The starting design is a 121-residue nanobody that has no reliably predicted way of sitting on its target, a halobacterial output domain-containing protein from Halorubrum. All structures and binding effects described here come from computation, and none is an experimental measurement.

Target sequence: MTDDHLVSRRYDWNDVAPVVGVVEALSDADGTDPDAVPTLAETVDPEALNELCASASTRDPVTVSFAHAGYDVTVRSDGFVGVDTA

Starting nanobody: QVQLVESGGGLVQPGGSLRLSCAASGFTFDKLWMYWVRQPPGKGLEWVSGINHDGTVKIYADSVEGRFTIIRDNDKKMVYLQMTSLKTEDTAVYYCAKGEFSIYVDDLDYEGQGTQVTVSS

The predicted pose of the binder on its target:
Amino acid sequence: MTDDHLVSRRYDWNDVAPVVGVVEALSDADGTDPDAVPTLAETVDPEALNELCASASTRDPVTVSFAHAGYDVTVRSDGFVGVDTA
Amino acid sequence: QVQLVESGGGLVQPGGSLRLSCAASGFTFDKLWMYWVRQPPGKGLEWVSGINHDGTVKIYADSVEGRFTIIRDNDKKMVYLQMTSLKTEDTAVYYCAKGEFSIYVDDLDYEGQGTQVTVSS
């Protein structure tokens, strides 16, 4: 895996909600407490994100890209979260 | 009279690029997710990419991530699919679709005839 991201994390979506993984990755990138990360729901529907990542048992993995809190966020249904500067 | 009109397909060599366009009319374009879905020869529909109402969230099938970019222009009521690094397996009829959020092709609304993309030497 070529790591061009400011922060890269891998989660098991059966164990960790994607919203939690994204908030943790953003907290790492920004150096702030997770509680200080702006509410993700202002940017992306958390239920939609959870549904995408719950489909990890299907044959068609997906990648979600969005901007949040000044960062570009990449979430993959296979467990990857990447954060880059916007 | 809801319309989705796809265009921009053609014959291209592997490694090439194409930009598909989808012109939308007859519905509240800026309140729906928009999608690209494709049908390879002899196969069923395959979900490719989606974009939320204001373009802030983009979703890609793993097979196209990093190569395809979905774009929308709400002022012009257009959706685009910028395709690069094309492969023979990208050969398909490409359809524009609309709806609420879904990664399932059966949940989406289709109105157009599609545009043929052929990637061949």
């Amino acid at each position: 895996m070529t790591d061009d991201h400011l922060v890269s994390r891998r989660y098991d979506w059966n164990d960790v909600a994607p919203v939690v993984g994204v908030v943790e990755a953003l907290s790492d990138a920004d150096g702030t407490d997770p509680d200080a990360v702006p509410t993700l729901a202002e940017t992306v529907d958390p239920e939609a994100l959870n549904e995408l990542c719950a489909s990890a048992s299907t044959r068609d993995p997906v990648t979600v890209s969005f901007a949040h809190a000044g960062y570009d966020v990449t979430v993959r249904s296979d467990g990857f979260v990447g954060v880059d500067t916007a | 009279q809801v319309q989705l009109v796809e265009s921009g397909g053609g014959l291209v060599q592997p490694g090439g690029s194409l930009r598909l366009s989808c012109a939308a009319s007859g519905f509240t374009f800026d309140k729906l997710w928009m999608y690209w879905v494709r049908q390879p020869p002899g196969k069923g529909l395959e979900w490719v990419s989606g974009i939320n109402h204001d373009g802030t969230v983009k979703i890609y099938a793993d097979s196209v991530e990093g190569r395809f970019t979905i774009i929308r222009d709400n002022d012009k009521k257009m959706v685009y699919l910028q395709m690069t690094s094309l492969k023979t397996e990208d050969t398909a009829v490409y359809y524009c679709a609309k709806g609420e959020f879904s990664i399932y092709v059966d949940d989406l609304d289709y109105e157009g005839q599609g545009t043929q993309v052929t990637v061949s030497s």

Residues are numbered sequentially along each chain, without an antibody numbering scheme.

## Mutant 1: position 57

Changing binder valine 57 to asparagine, near the end of CDR2, reduces predicted binding. A small hydrophobic side chain becomes a polar amide, but neither version docks reliably enough for contacts to explain the result.

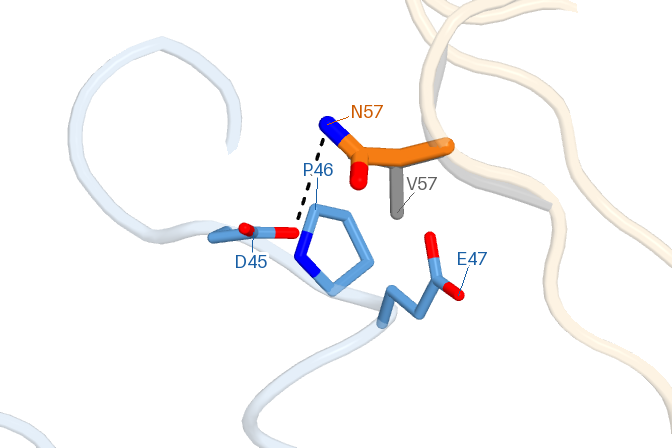
Valine 57 (gray) to asparagine (orange) near target Asp45, Pro46 and Glu47 (blue), with the old binder overlaid on the new pose. These views use one predicted model apiece and draw its polar contacts as dashes; some don't hold up in repeat predictions, and the text doesn't count them.

## Mutant 2: position 57

Valine 57 to histidine also ranks worse than the starting design. The binder's placement remains uncertain with this larger, polar ring, so the loss cannot be traced to a contact.

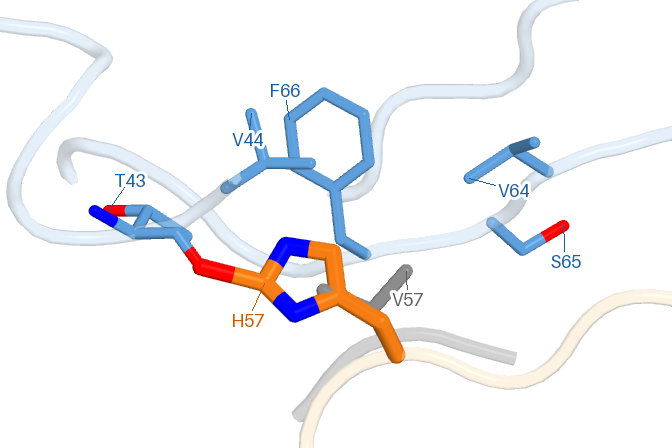
Valine 57 to histidine, with target Thr43, Val44 and Phe66.

## Mutant 3: position 101

In the binder's CDR3, phenylalanine 101 to asparagine is predicted to be deleterious. Losing hydrophobic surface may be the cause, though there is still no dependable pose to check this against. The starting design stays.

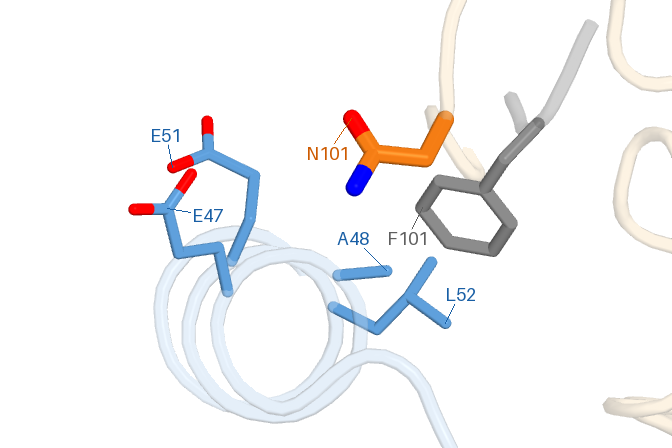
Phenylalanine 101 to asparagine, with target Ala48, Glu51 and Leu52.

## Mutant 4: positions 58 and 59

With lysine 58 to arginine and isoleucine 59 to valine, where CDR2 runs into the framework, predicted binding is greatly improved. A well-defined pose emerges. Binder Arg58 forms a backbone-to-backbone hydrogen bond with Ser65 in a target strand, while binder Val59 rests against the target's helix residue Leu52 and strand residues Val62 and Val64.

This suggests pairing along a strand edge, supported by a hydrophobic patch, though this mutant cannot separate the two edits. Both are carried forward in the best design so far.

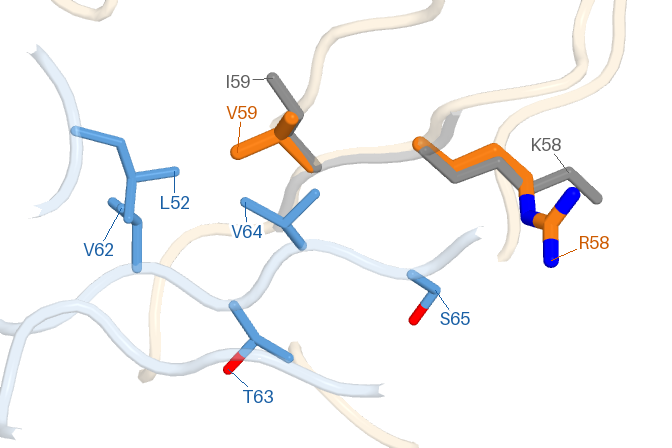
Lysine 58 to arginine and isoleucine 59 to valine, with target Leu52, Val62, Val64 and Ser65.

## Mutant 5: position 104

The CDR3 edit tyrosine 104 to glutamine ranks far worse than the best design so far. The tyrosine only grazes target Ser55, Thr58 and Arg59, and glutamine keeps no lasting contact. Such light contacts hardly explain so large a loss; the ring may also help shape the loop.

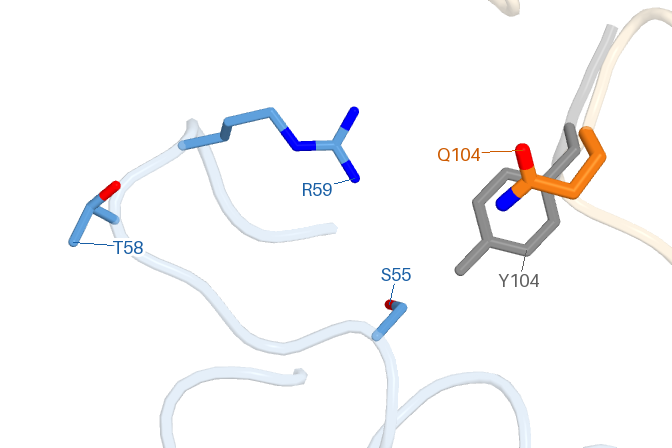
Tyrosine 104 to glutamine, with target Ser55, Thr58 and Arg59.

## Mutant 6: positions 58 and 101

Combining arginine 58 to glutamine with phenylalanine 101 to tyrosine sharply reduces predicted binding. Beforehand, binder Arg58 bonds to the backbone of target Ser65, and binder Phe101 lies on target Ala48 and Leu52. Afterwards the pose is uncertain. The lost charge, a hydroxyl added at a nonpolar contact, or both could be responsible.

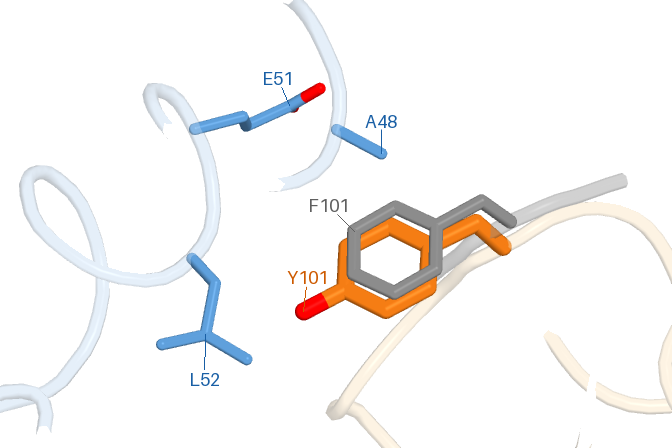
Phenylalanine 101 to tyrosine, with target Ala48, Glu51 and Leu52.

## Mutant 7: position 57

With valine 57 to methionine, the modelled interface improves. Valine touches only target Val44, whereas methionine also reaches target Asp45 and Val64. Its longer, flexible, nonpolar chain plausibly fits better between the target's loop and strand. Elsewhere, binder Tyr104 now leans on target Arg59. Met57 joins the best design so far.

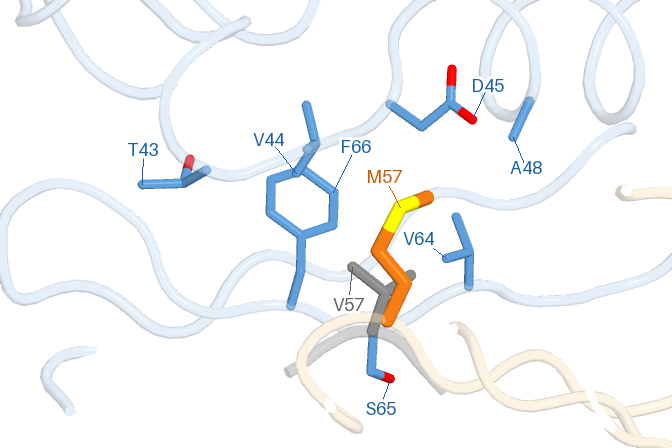
Valine 57 to methionine, with target Val44, Asp45 and Val64.

## Mutant 8: positions 57 and 103

Methionine 57 to valine, together with isoleucine 103 to serine in CDR3, is predicted to be strongly deleterious. Binder Ile103 normally sits against target Ser55 and Arg59, with a backbone hydrogen bond to the latter. The mutant has no settled pose, perhaps because it removes nonpolar surface from two parts of the interface at once.

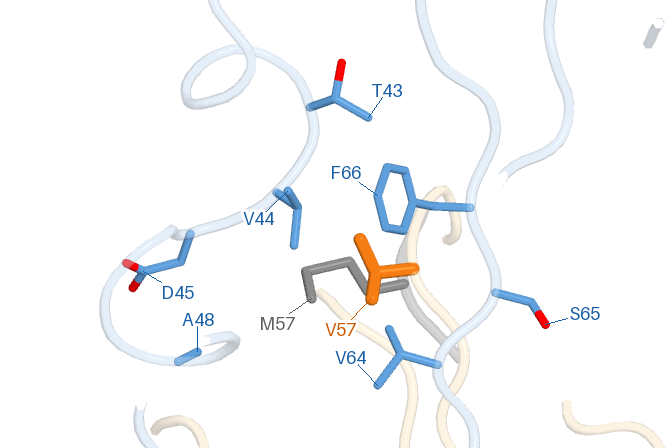
Methionine 57 to valine, with target Val44, Asp45 and Val64.

## Mutant 9: positions 59 and 103

Valine 59 to leucine plus isoleucine 103 to alanine ranks far worse. Again the binder cannot be placed with confidence. Leucine changes the shape offered to target Leu52, Val62 and Val64, while alanine removes most of the side chain that meets target Ser55 and Arg59. Either could account for the loss.

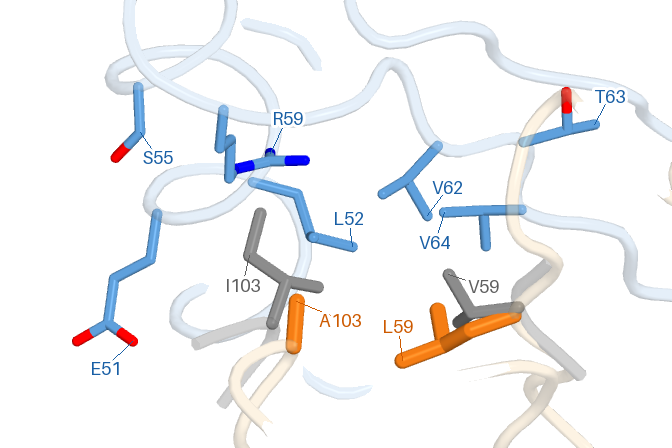
Valine 59 to leucine and isoleucine 103 to alanine, with target Leu52, Ser55, Arg59 and Val62.

## Mutant 10: position 59

Reverting valine 59 to isoleucine leaves predicted binding essentially unchanged. Both beta-branched side chains contact target Leu52, Val62 and Val64, so the patch appears to tolerate the extra carbon. This points to Arg58 as the likelier source of the gain in mutant 4, although the background now includes Met57. Val59 is retained.

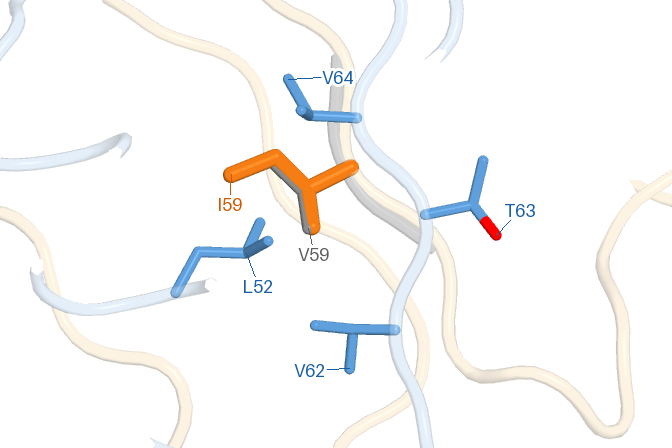
Valine 59 to isoleucine, with target Leu52, Val62 and Val64.

## Mutant 11: positions 58 and 104

With arginine 58 to lysine and tyrosine 104 to histidine, the modelled interface deteriorates greatly. Lysine preserves the backbone bond to target Ser65. Histidine loses the tyrosine's hydrogen bond to target Thr58 and only brushes target Ser55 and Arg59. Binder Ile103 also stops packing against target Arg59, though binder Met57 gains target Leu49. The visible losses lie in CDR3, but a cost from lysine cannot be excluded.

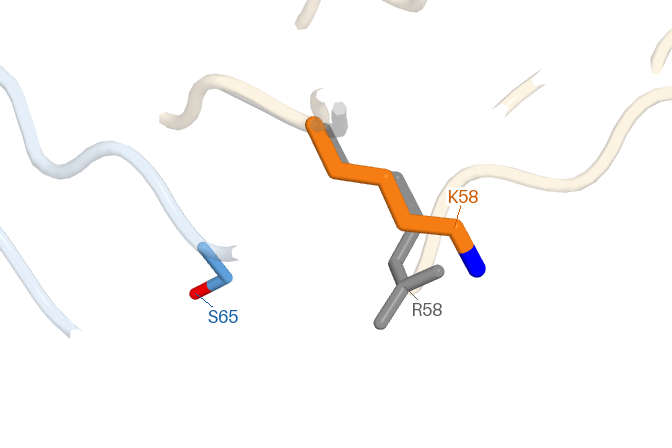
Arginine 58 to lysine, with target Ser65.

## Mutant 12: positions 59 and 101

Valine 59 to tyrosine with phenylalanine 101 to leucine greatly reduces predicted binding. Tyrosine keeps target Leu52 and Val64 but loses Val62. Leucine retains the phenylalanine's current partners, target Ala48 and Glu51, and adds Leu52.

Other contacts shift widely. Binder Trp47 meets target Val62, binder Thr56 bonds to the backbone of target Thr43, and binder Met57 trades target Val64 for Ala48. CDR3 loses both Ile103's packing against target Arg59 and Tyr104's bond to target Thr58. The bulky new tyrosine may displace the binder, but its effect is not isolated.

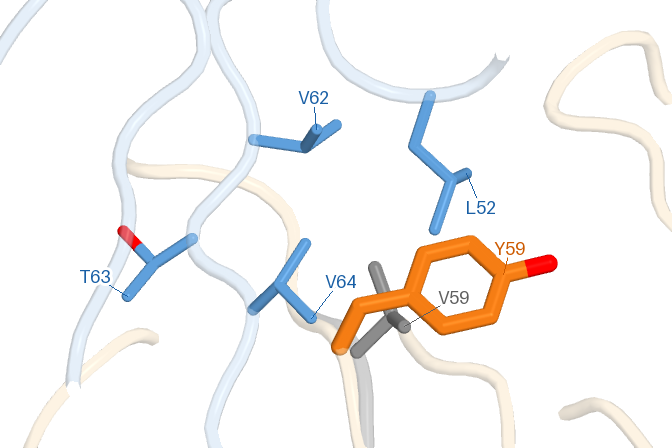
Valine 59 to tyrosine, with target Leu52, Val62 and Val64.

## Mutant 13: position 101

Phenylalanine 101 to methionine is predicted to be beneficial. Methionine keeps target Ala48 and Glu51 and adds Leu52, suggesting that a flexible chain follows this helix face better than a rigid ring. Binder Met57 exchanges target Asp45 and Val64 for Ala48, and binder Asp62 stops packing against target Pro61. Met101 is carried forward.

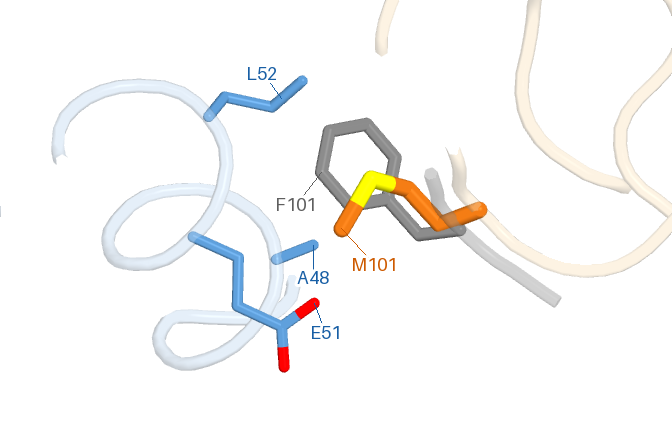
Phenylalanine 101 to methionine, with target Ala48, Glu51 and Leu52.

## Mutant 14: position 103

Isoleucine 103 to tryptophan ranks far worse than the best design so far. Tryptophan keeps the packing and backbone bond with target Arg59 but contacts target Leu52 in place of Ser55. Binder Met101 loses its own contact with Leu52, so the large ring probably crowds it out. Binder Asp62 regains packing against target Pro61.

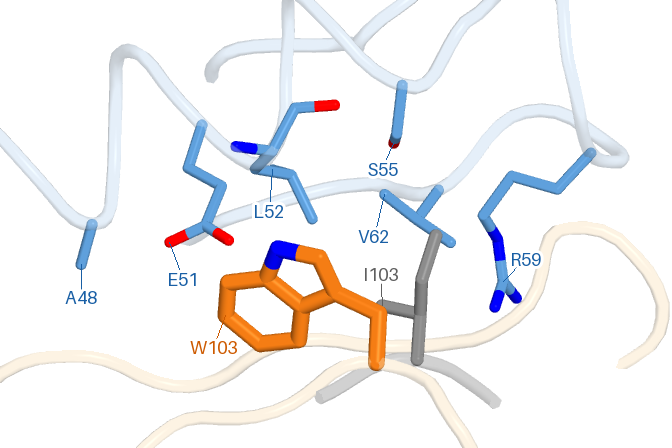
Isoleucine 103 to tryptophan, with target Leu52, Ser55 and Arg59.

## Mutant 15: positions 103 and 104

Pairing isoleucine 103 to arginine with tyrosine 104 to methionine reduces predicted binding. Arginine leaves target Ser55 and Arg59, instead bonding to the backbone of target Leu52 and Asp60 and lying against target Leu52 and Val62. Methionine loses the tyrosine's bond to target Thr58 and finds no stable partner. Binder Asp62 again rests on target Pro61. Either edit could contribute to the decline.

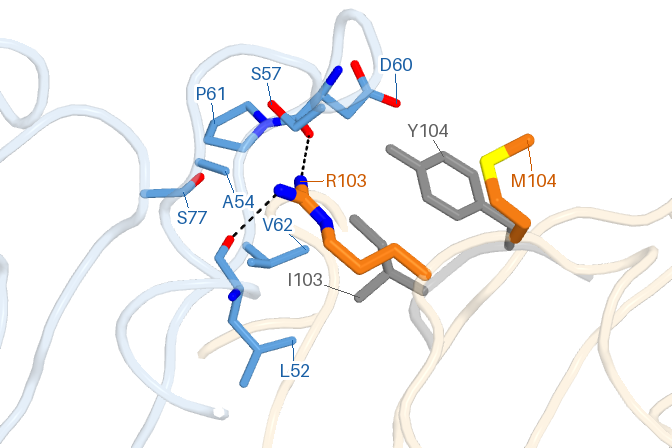
Isoleucine 103 to arginine and tyrosine 104 to methionine, with target Leu52, Asp60 and Val62.

## Mutant 16: position 103

Isoleucine 103 to arginine alone also ranks worse. Binder Arg103 and Asp62 make the same new contacts as in the previous mutant, and binder Tyr104 loses its bond to target Thr58 even though it is unedited. The arginine's new hydrogen bonds apparently do not repay the cost of disturbing its neighbour and bringing a charge near hydrophobic residues.

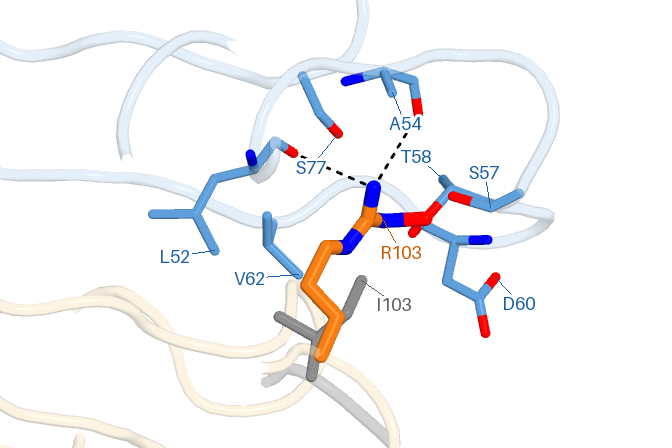
Isoleucine 103 to arginine, with target Leu52, Thr58, Asp60 and Val62.

## Mutant 17: position 57

Methionine 57 to asparagine is predicted to be strongly deleterious. Methionine nestles against target Val44 and Ala48, whereas the mutant no longer docks reliably. A short polar amide is probably a poor match for these nonpolar partners, consistent with the earlier asparagine and histidine results.

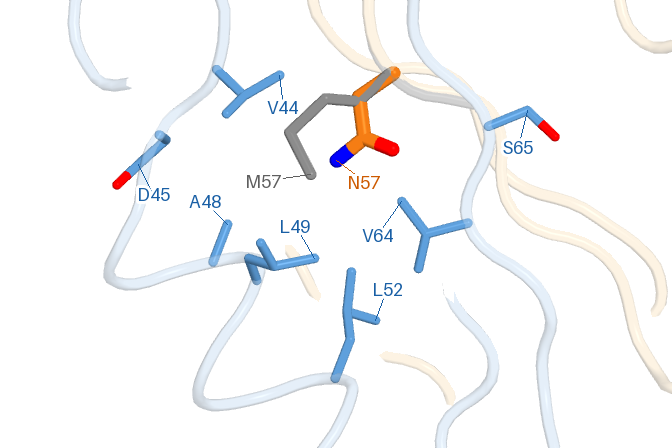
Methionine 57 to asparagine, overlaid on the earlier design's pose, with target Val44, Asp45 and Ala48.

## The resulting design

The best design overall is mutant 13, which ranks far better than the start and has a confidently predicted interface. It carries valine 57 to methionine, lysine 58 to arginine, isoleucine 59 to valine and phenylalanine 101 to methionine.

Final sequence: QVQLVESGGGLVQPGGSLRLSCAASGFTFDKLWMYWVRQPPGKGLEWVSGINHDGTMRVYADSVEGRFTIIRDNDKKMVYLQMTSLKTEDTAVYYCAKGEMSIYVDDLDYEGQGTQVTVSS

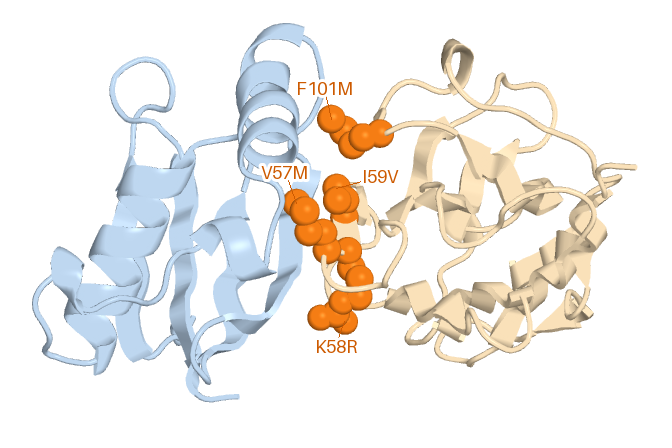
The whole final complex, with the target pale blue, the binder pale orange and side chains that differ from the start as orange spheres.

## What this target wants

The predictions favor a binder that pairs its backbone with the edge of a target strand. Binder Arg58, Tyr60 and Asp62 form backbone hydrogen bonds with target Ser65, Thr63 and Pro61, respectively. Binder Asp62 also makes a salt bridge with target Arg76, and binder Glu65 touches target Thr63, although binder positions 60, 62 and 65 are untested. Arginine appears preferable at binder position 58, for reasons its backbone contact does not explain.

Beside that strand, the predictions favor medium-sized hydrophobic side chains on the binder. Methionine at 57 covers target Val44 and Ala48, and methionine at 101 follows the target helix at Ala48, Glu51 and Leu52. Valine or isoleucine at 59 suits target Leu52, Val62 and Val64. Further along CDR3, Ile103 fits against target Ser55 and Arg59, while Tyr104 hydrogen-bonds to target Thr58.

On the binder, the predictions argue against polar residues at 57, asparagine at 101, tryptophan or arginine at 103, and glutamine at 104. Small residues at 103, leucine or tyrosine at 59, and other replacements for Tyr104 are also suspect, but appear only in paired edits. A new contact is no guarantee of better predicted binding, especially when it costs a neighbouring residue its own.